The target was a bacterial ferredoxin: MTYVIAEPCIGVKDGACIDVCPVDCIYTTPEADQMFINPDECIDCAACEPVCPVAAIFAEDQVPAKWEAFKAKNREFFIGKDLNALKEATRLAPKKLKA

The starting binder was an antibody Fv: VH: QVQLVQSGAEVKKPGSSVKVSCKASGGSFSRSTINWVRQAPGQGLEWMGGIIIRRGYTNYAQKFQGRVTITADKSTSTAYMELSSLRSEDTAVYYCARNDYMRERKGNGMFVWGQGTTVTVSS VL: QSVLTQPPSASGTPGQRVTISCSGSSSNIGRMRVNWYQQLPGTAPKLLIYDNNKRPSGVPDRFSGSKSGTSASLAISGLQSEDEADYYCAALIKKHAGTVFGGGIKLTVL

Structure prediction before any mutation:
């Protein structure tokens, strides 16, 4: 099982979730509208959920029905991407967009 | 062999501080989460706080906020817990516990425990 | 005061199946995964069940966990005298990204 970042993250990208992820599986880019959890790297530790200031992060089986599409959005973000390049893009991407 | 080895028992006076060490071996220390859990005589387990080593992120139980400090030294693979302004109610066994996020056992939990450190607070 | 409630004790006889409960709320057990810890007399706790129902290596399959709604259960089948211990449920608490333990339950094997 994995965690999913849903609609409340769009336009916010706070970054607290990145700080607490023990396996560094949370990514973004300057162009992306949200943060994304890589389901293939996630270890189901749940640490990211309570630190999100906009409550955007859910266990996969607890994602509200209105946000079901975000399961696929998180997974599909990683298709065809080099994770090493994504780590650098994540470091460089602007965060805390709603302050 | 034991993968977490804690420092020895301590006797402290009220108002003083104690610092307990927890040396880890095996796995990747930098990938680990280290938790501190105490147990007063005849009582249950009580989580005090933890540290996510890679990020240096610490989180403390509200009861201990302001009195507890958790740190780690990556060069020695050792975590520390310091509890200040000690009272007789702080008499307990203090445990460190580790999750090193091995691929074979993905998930949350305290998979490895130290032997415990008895701290006695008396005048 | 624990936010996870366990009965203070339970008992059974060798060979019996016993079930140990843990009651919580929508903000912990209802959303978060439950772990179980066994503490034999005079020893450090040991992880018995993680992520609701998974067993670490070395834990016999007569130990099983389950979760329903805001409650979790630990079942022990084929009870043995060495199962006499304290058992704690634990869950992540949303507000702190920390862990909360239940009050513990002492299991006596008669």
């Amino acid at each position: 099982m994995t965690y999913v970042i849903a609609e409340p993250c769009i336009g916010v990208k706070d970054g607290a979730c990145i700080d607490v992820c023990p396996v560094d599986c949370i990514y973004t880019t300057p162009e992306a509208d949200q943060m994304f959890i890589n389901p293939d790297e996630c270890i189901d530790c749940a640490a990211c959920e309570p630190v999100c200031p906009v409550a955007a992060i859910f266990a996969e089986d607890q994602v509200p029905a209105k946000w079901e599409a975000f399961k696929a959005k998180n997974r599909e973000f990683f298709i065809g991407k080099d994770l090493n390049a994504l780590k650098e893009a994540t470091r460089l991407a602007p965060k805390k967009l709603k302050a | 062999q034991v993968q977490l080895v804690q420092s020895g028992a301590e006797v402290k006076k009220p108002g003083s501080s104690v610092k307990v060490s927890c040396k880890a071996s095996g796995g990747s220390f930098s990938r680990s989460t280290i938790n501190w859990v105490r147990q007063a005589p005849g009582q249950g387990l009580e989580w005090m706080g933890g540290i996510i080593i890679r990020r240096g992120y610490t989180n403390y139980a509200q009861k201990f906020q302001g009195r507890v400090t958790i740190t780690a030294d990556k060069s020695t693979s050792t975590a520390y817990m310091e509890l200040s302004s000690l009272r007789s109610e702080d008499t307990a066994v203090y445990y460190c516990a580790r999750n090193d996020y091995m691929r074979e056992r993905k998930g949350n939990g305290m998979f490895v425990w130290g032997q415990g450190t008895t701290v006695t607070v008396s005048s | 005061q624990s936010v996870l409630t366990q009965p203070p004790s339970a008992s059974g006889t060798p060979g019996q199946r016993v079930t140990i409960s843990c009651s919580g709320s929508s903000s912990n057990i209802g959303r978060m995964r439950v772990n179980w810890y066994q503490q034999l007399p005079g020893t450090a706790p040991k992880l018995l069940i993680y992520d609701n129902n998974k067993r670490p290596s070395g834990v016999p399959d007569r130990f099983s966990g389950s979760k329903s709604g805001t409650s979790a259960s630990l079942a022990i089948s084929g009870l043995q005298s060495e199962d006499e211990a304290d058992y704690y449920c634990a869950a992540l608490i949303k507000k702190h990204a920390g862990t909360v333990f239940g009050g513990g339950i002492k299991l006596t094997v008669l």

The site combined a largely nonpolar patch (Val20, Pro22, Val23, Ile43, Cys45, Ala46, Pro50) with acidic residues, including Asp19, Asp24, Asp44 and Glu49. Binder residues carry H: or L: for the heavy or light chain and are numbered sequentially along each chain; target residues have no prefix. All structures and outcomes here were predicted by computation, and none was measured.

## Round 1: H:Asn108 to Tyr

Mutating H:Asn108 to Tyr lowered predicted affinity. In CDR-H3, the asparagine had rested against Cys45. The variant could not be placed reliably on the target, so crowding by the larger ring was only a possible explanation.

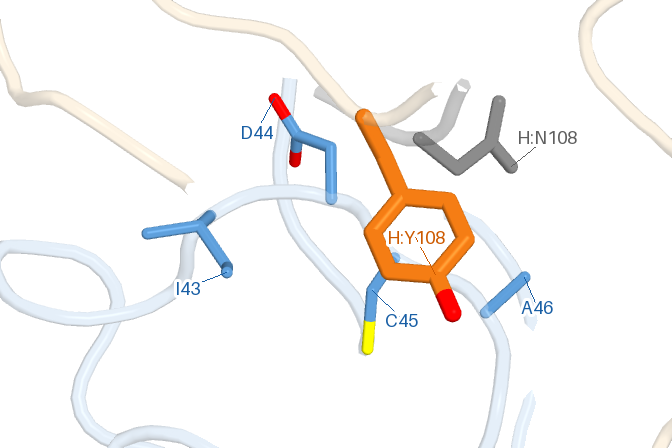
H:Asn108 (gray) to Tyr (orange), overlaid on the earlier pose, with target residues Ile43 to Ala46 in blue. The close-ups each come from a single predicted structure, whose polar contacts are dashed; the description keeps to bonds found in a majority of the models.

## Round 2: L:Met32 to Arg

With L:Met32 changed to Arg, predicted affinity rose, and this became the working design. The CDR-L1 methionine had simply lain against Glu49, whereas arginine formed a salt bridge with it, a likely source of the gain. Next door, L:Arg33 added a hydrogen bond to the Asp44 backbone.

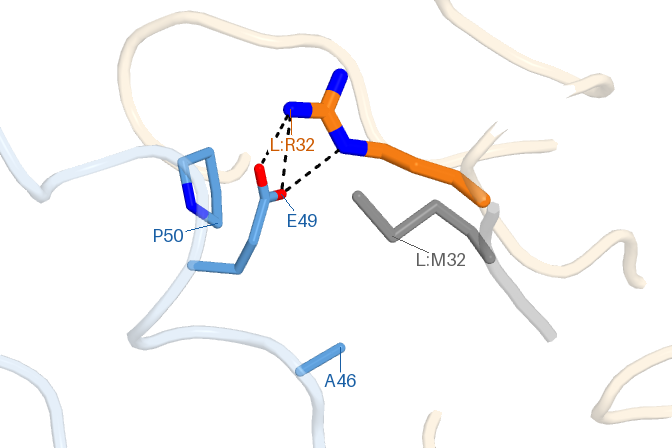
L:Met32 to Arg beside Ala46, Glu49 and Pro50.

## Round 3: H:Lys106 to Met

Replacing H:Lys106 with Met made predicted affinity fall. This CDR-H3 lysine had leaned on Ile43. Methionine offered similar length without the charge, which may have mattered on an acidic target, but its pose was too uncertain to tell.

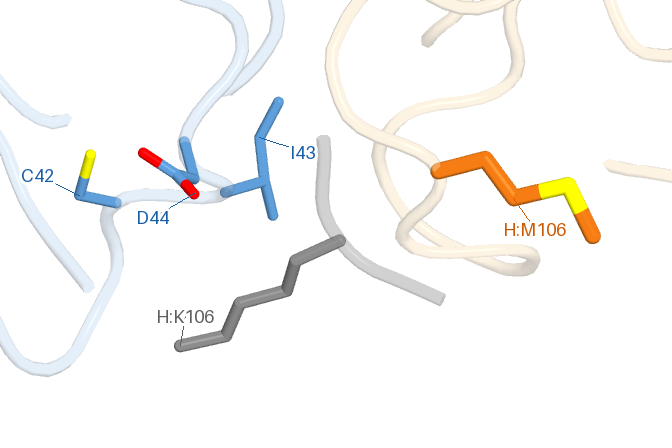
H:Lys106 to Met, overlaid on the earlier pose near Cys42, Ile43 and Asp44.

## Round 4: H:Lys106 to Tyr

Changing H:Lys106 to Tyr left predicted affinity about level, and lysine stayed. Tyrosine found no lasting partner, H:Gly107 lost its backbone hydrogen bond with Ile43, and H:Asn108 left Cys45. A new backbone hydrogen bond between L:Lys95 and Pro50 may have compensated.

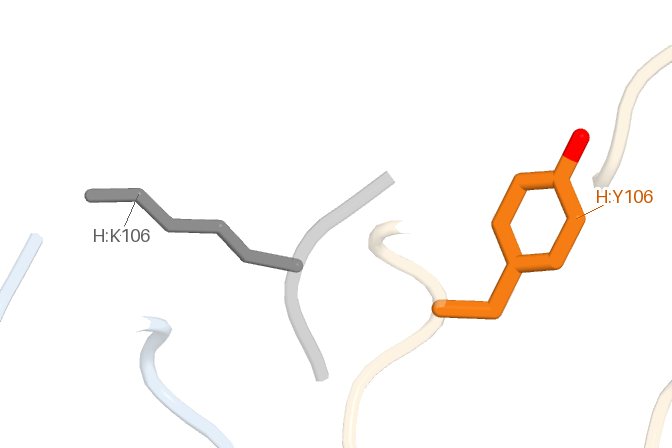
H:Lys106 to Tyr, with the earlier binder overlaid on the new pose.

## Round 5: L:Arg32 to Leu

When L:Arg32 became Leu, predicted affinity fell. Like the original methionine, leucine touched Glu49 but could not pair with its charge, which supported the salt bridge as the reason arginine did better. L:Ala97 also lost contact with Ala47.

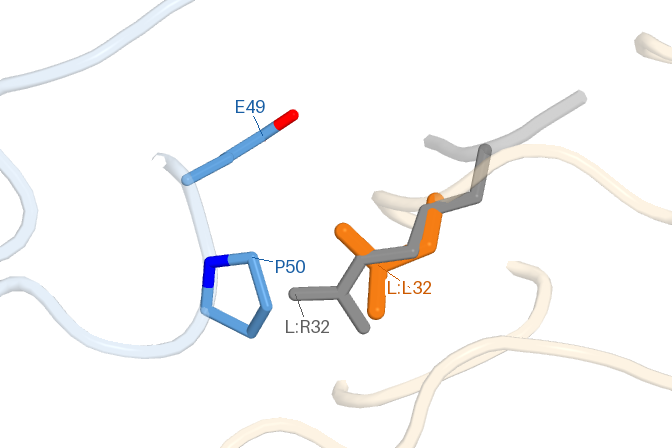
L:Arg32 to Leu beside Glu49 and Pro50.

## Round 6: L:His96 to Thr

Mutating L:His96 to Thr raised predicted affinity, and the change was kept. The CDR-L3 histidine had made no consistent contact, and threonine only grazed Val51. The benefit was probably indirect: L:Lys95 gained a backbone hydrogen bond with Pro50, and H:Arg55 settled against Cys21.

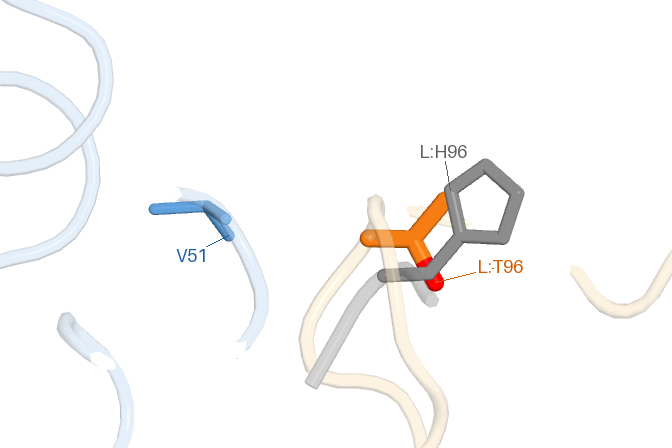
L:His96 to Thr near Val51.

## Round 7: L:Ala97 to Ile

Exchanging L:Ala97 for Ile sent predicted affinity sharply down. The alanine had sat against Ala47, where a bulky, branched side chain may not have fitted. No dependable pose emerged to confirm this.

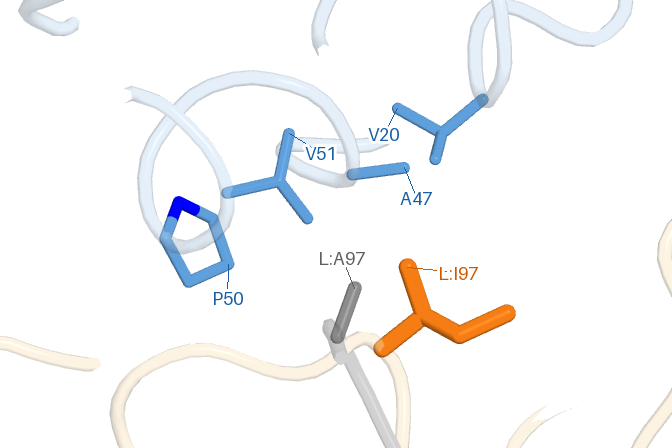
L:Ala97 to Ile among Val20, Ala47, Pro50 and Val51.

## Round 8: H:Lys106 to Arg

H:Lys106 to Arg brought a rise in predicted affinity and entered the working design. Both side chains lay against Ile43, and L:Arg33 actually lost its hydrogen bond to the Asp44 backbone. The positive charge was preserved, but the contacts did not explain the gain.

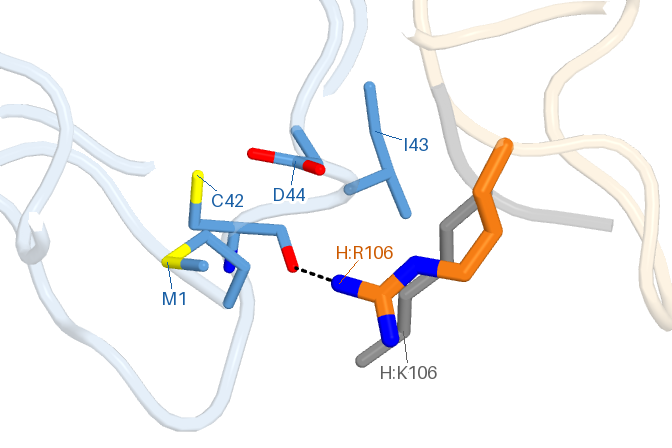
H:Lys106 to Arg near Met1, Cys42, Ile43 and Asp44.

## Round 9: H:Asn108 to Tyr

H:Asn108 to Tyr was tried on the updated working design, and predicted affinity fell again. By now the asparagine both touched Cys45 and hydrogen-bonded to its backbone. Tyrosine traded these for a backbone hydrogen bond with Asp44 that made no use of its ring. A small polar side chain seemed better suited here.

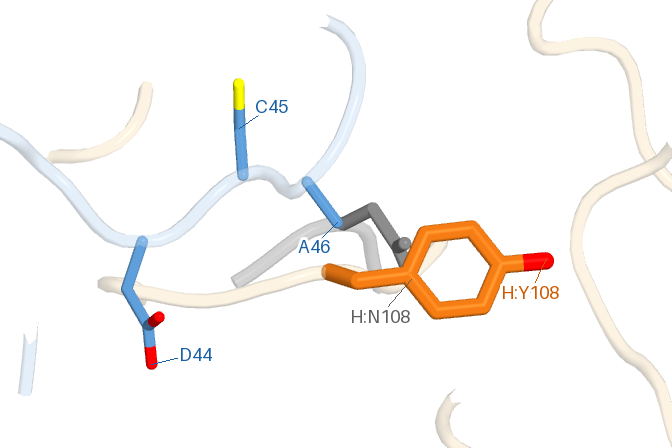
H:Asn108 to Tyr beside Asp44, Cys45 and Ala46.

## Round 10: H:Arg31 to Ile

After H:Arg31 was changed to Ile, predicted affinity fell steeply. The CDR-H1 arginine had only brushed Pro22, Val23 and Ile43, and isoleucine still brushed Pro22 and Val23. Elsewhere, H:Arg106 and H:Gly107 lost their hold on Ile43 and H:Arg55 left Cys21, although L:Arg33 regained its bond to the Asp44 backbone. H:Arg31 may have helped position the neighboring loops.

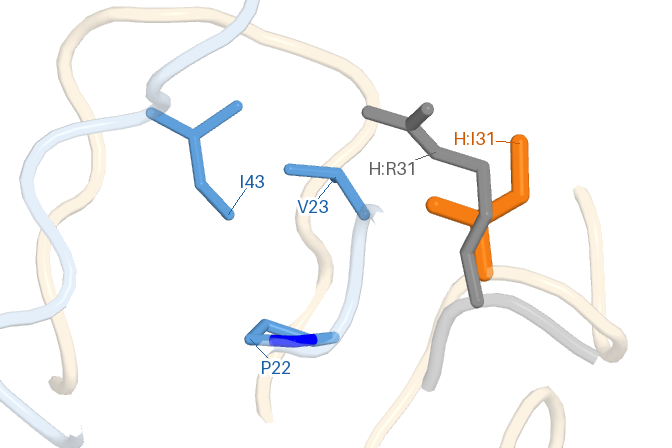
H:Arg31 to Ile near Pro22, Val23 and Ile43.

## Round 11: H:Arg106 to Tyr

Substituting Tyr for H:Arg106 lowered predicted affinity. The ring did not take over the contact with Ile43, and the H:Gly107 backbone bond disappeared too. H:Arg54 lost a salt bridge with Asp24 and H:Arg55 left Cys21, while L:Arg33 recovered its Asp44 backbone bond. The result agreed with earlier rounds, where tyrosine had roughly matched lysine and arginine had surpassed it.

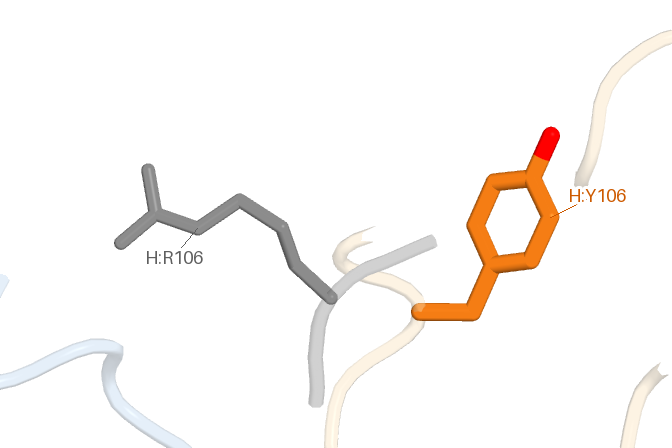
H:Arg106 to Tyr, with the earlier binder overlaid on the new pose.

## Round 12: L:Leu92 to Val

Shortening L:Leu92 to Val caused a large fall in predicted affinity. Leucine had rested on Ala46, whereas valine met Pro50. In the heavy chain, H:Gly107 lost its bond with Ile43 and H:Asn108 lost its contacts with Cys45; L:Arg33 again picked up the Asp44 backbone. The longer CDR-L3 side chain may have supported CDR-H3 against the target.

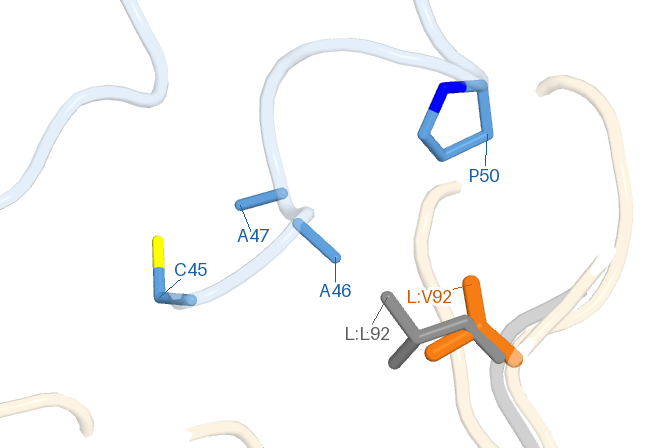
L:Leu92 to Val among Cys45, Ala46, Ala47 and Pro50.

## Round 13: H:Arg106 to Phe

With Phe in place of H:Arg106, predicted affinity fell. Phenylalanine gave up Ile43 and found no stable contact. H:Arg105 moved onto Ile43 and L:Arg33 bonded to the Asp44 backbone, but H:Gly107 lost its hydrogen bond, H:Asn108 its packing against Cys45, and H:Arg55 its contact with Cys21. Like tyrosine, this ring appeared to unsettle the loop.

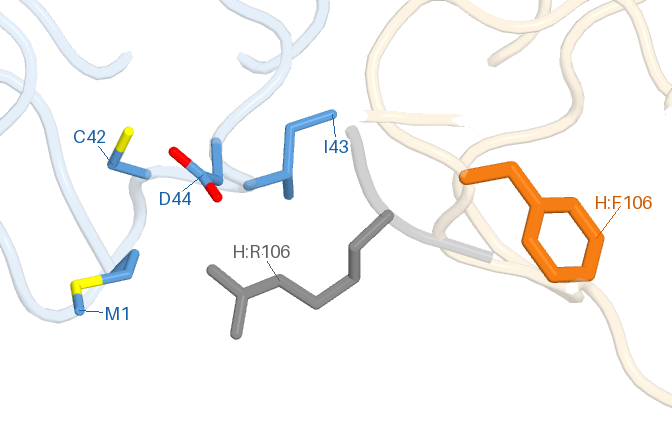
H:Arg106 to Phe near Met1, Cys42, Ile43 and Asp44.

## Round 14: H:Arg54 to Gly and L:Asp51 to Asn

Together, H:Arg54 to Gly and L:Asp51 to Asn raised predicted affinity, and both were carried forward. Glycine sacrificed the CDR-H2 salt bridge with Asp24 but removed a positive charge near Lys87. In CDR-L2, the aspartate had faced the similarly charged Asp44, whereas neutral asparagine hydrogen-bonded to it. L:Arg31 also came to lie against Glu49. Relief of repulsion was a plausible cause, though neither mutation was tested alone.

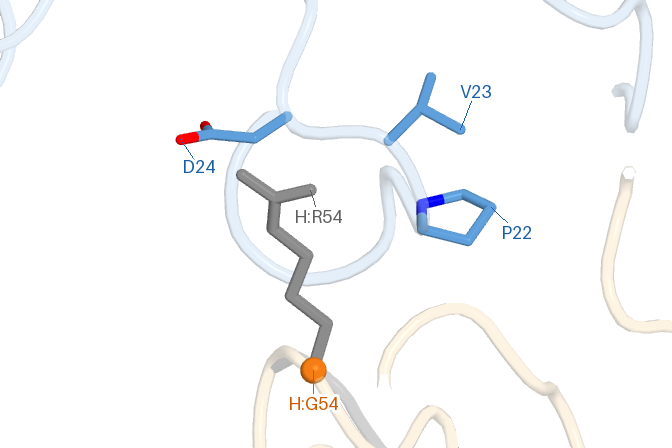
H:Arg54 to Gly beside Pro22, Val23 and Asp24.

## Round 15: Mutations in CDR-H2 and CDR-H3

H:Gly54 to Arg, H:Tyr57 to His, H:Met102 to Arg and H:Arg106 to Lys were made at once, and predicted affinity rose. All four were kept.

Where glycine had made no regular contact, H:Arg54 lay against Asp24, formed a salt bridge with it, and hydrogen-bonded to the Ile18 and Cys21 backbones. H:Arg55 gave up those same partners and paired with the charge of Asp19. H:His57 preserved the tyrosine's contact with Val20. H:Arg102 just reached Ile43, where methionine had lacked a partner, and H:Lys106 stayed on Ile43 without the hydrogen bond that arginine had made to the Cys42 backbone. H:Arg31 and H:Tyr101 both closed onto Val23. Giving each CDR-H2 arginine its own aspartate may have helped, but no single mutation could be credited.

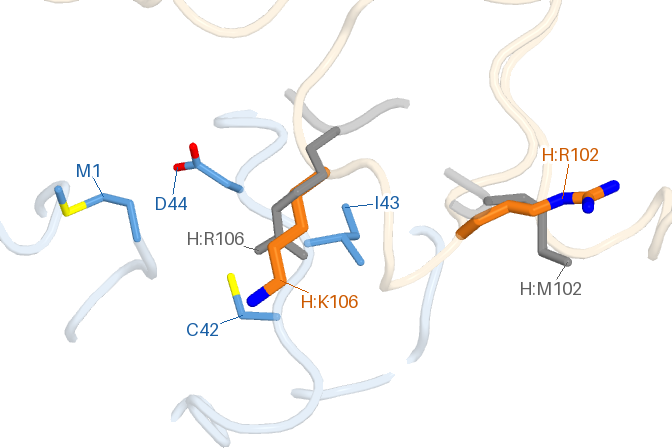
H:Arg106 to Lys and H:Met102 to Arg near Met1, Cys42, Ile43 and Asp44.

## The resulting design

Round 15 gave the best design of the series: VH: QVQLVQSGAEVKKPGSSVKVSCKASGGSFSRSTINWVRQAPGQGLEWMGGIIIRRGHTNYAQKFQGRVTITADKSTSTAYMELSSLRSEDTAVYYCARNDYRRERKGNGMFVWGQGTTVTVSS VL: QSVLTQPPSASGTPGQRVTISCSGSSSNIGRRRVNWYQQLPGTAPKLLIYNNNKRPSGVPDRFSGSKSGTSASLAISGLQSEDEADYYCAALIKKTAGTVFGGGIKLTVL

Its modelled interface was confident, and its predicted affinity stood far above that of the start. It differed from the starting binder at H:His57, H:Arg102, L:Arg32, L:Asn51 and L:Thr96.

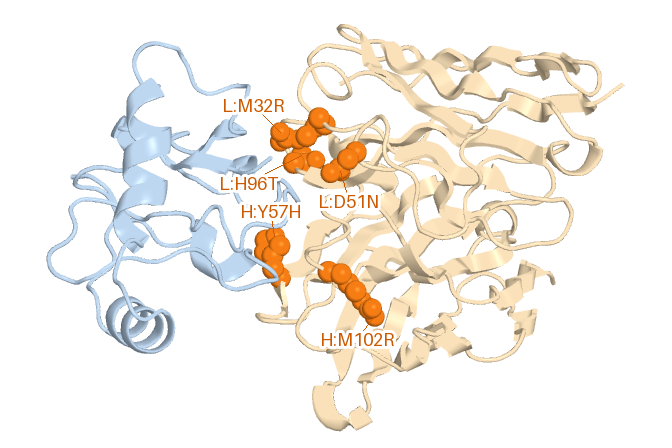
The whole complex, with the target in pale blue, the binder in pale orange and side chains that differ from the start as orange spheres.

## What the target asked of a binder

The predictions favored nonpolar packing surrounded by positive charge. H:Ile52, H:His57 and H:Tyr101 between them covered Val20, Pro22, Val23, Ile43 and Cys45, while the H:Gly107 backbone bonded with Ile43. Arginines met the acids: H:Arg54 at Asp24, H:Arg55 at Asp19, L:Arg31 and L:Arg32 at Glu49, and L:Arg33 at Asp44 and Asp61.

They also favored a long basic side chain at H:106, small polar ones at H:108 and L:96, and, less certainly, a neutral residue at L:51. The choices to avoid were nonpolar residues at L:32, tyrosine at H:108, and methionine or an aromatic ring in preference to arginine at H:106. The steepest predicted losses came from replacing H:Arg31, shortening L:Leu92 and enlarging L:Ala97, so these residues were best kept despite their modest direct contacts.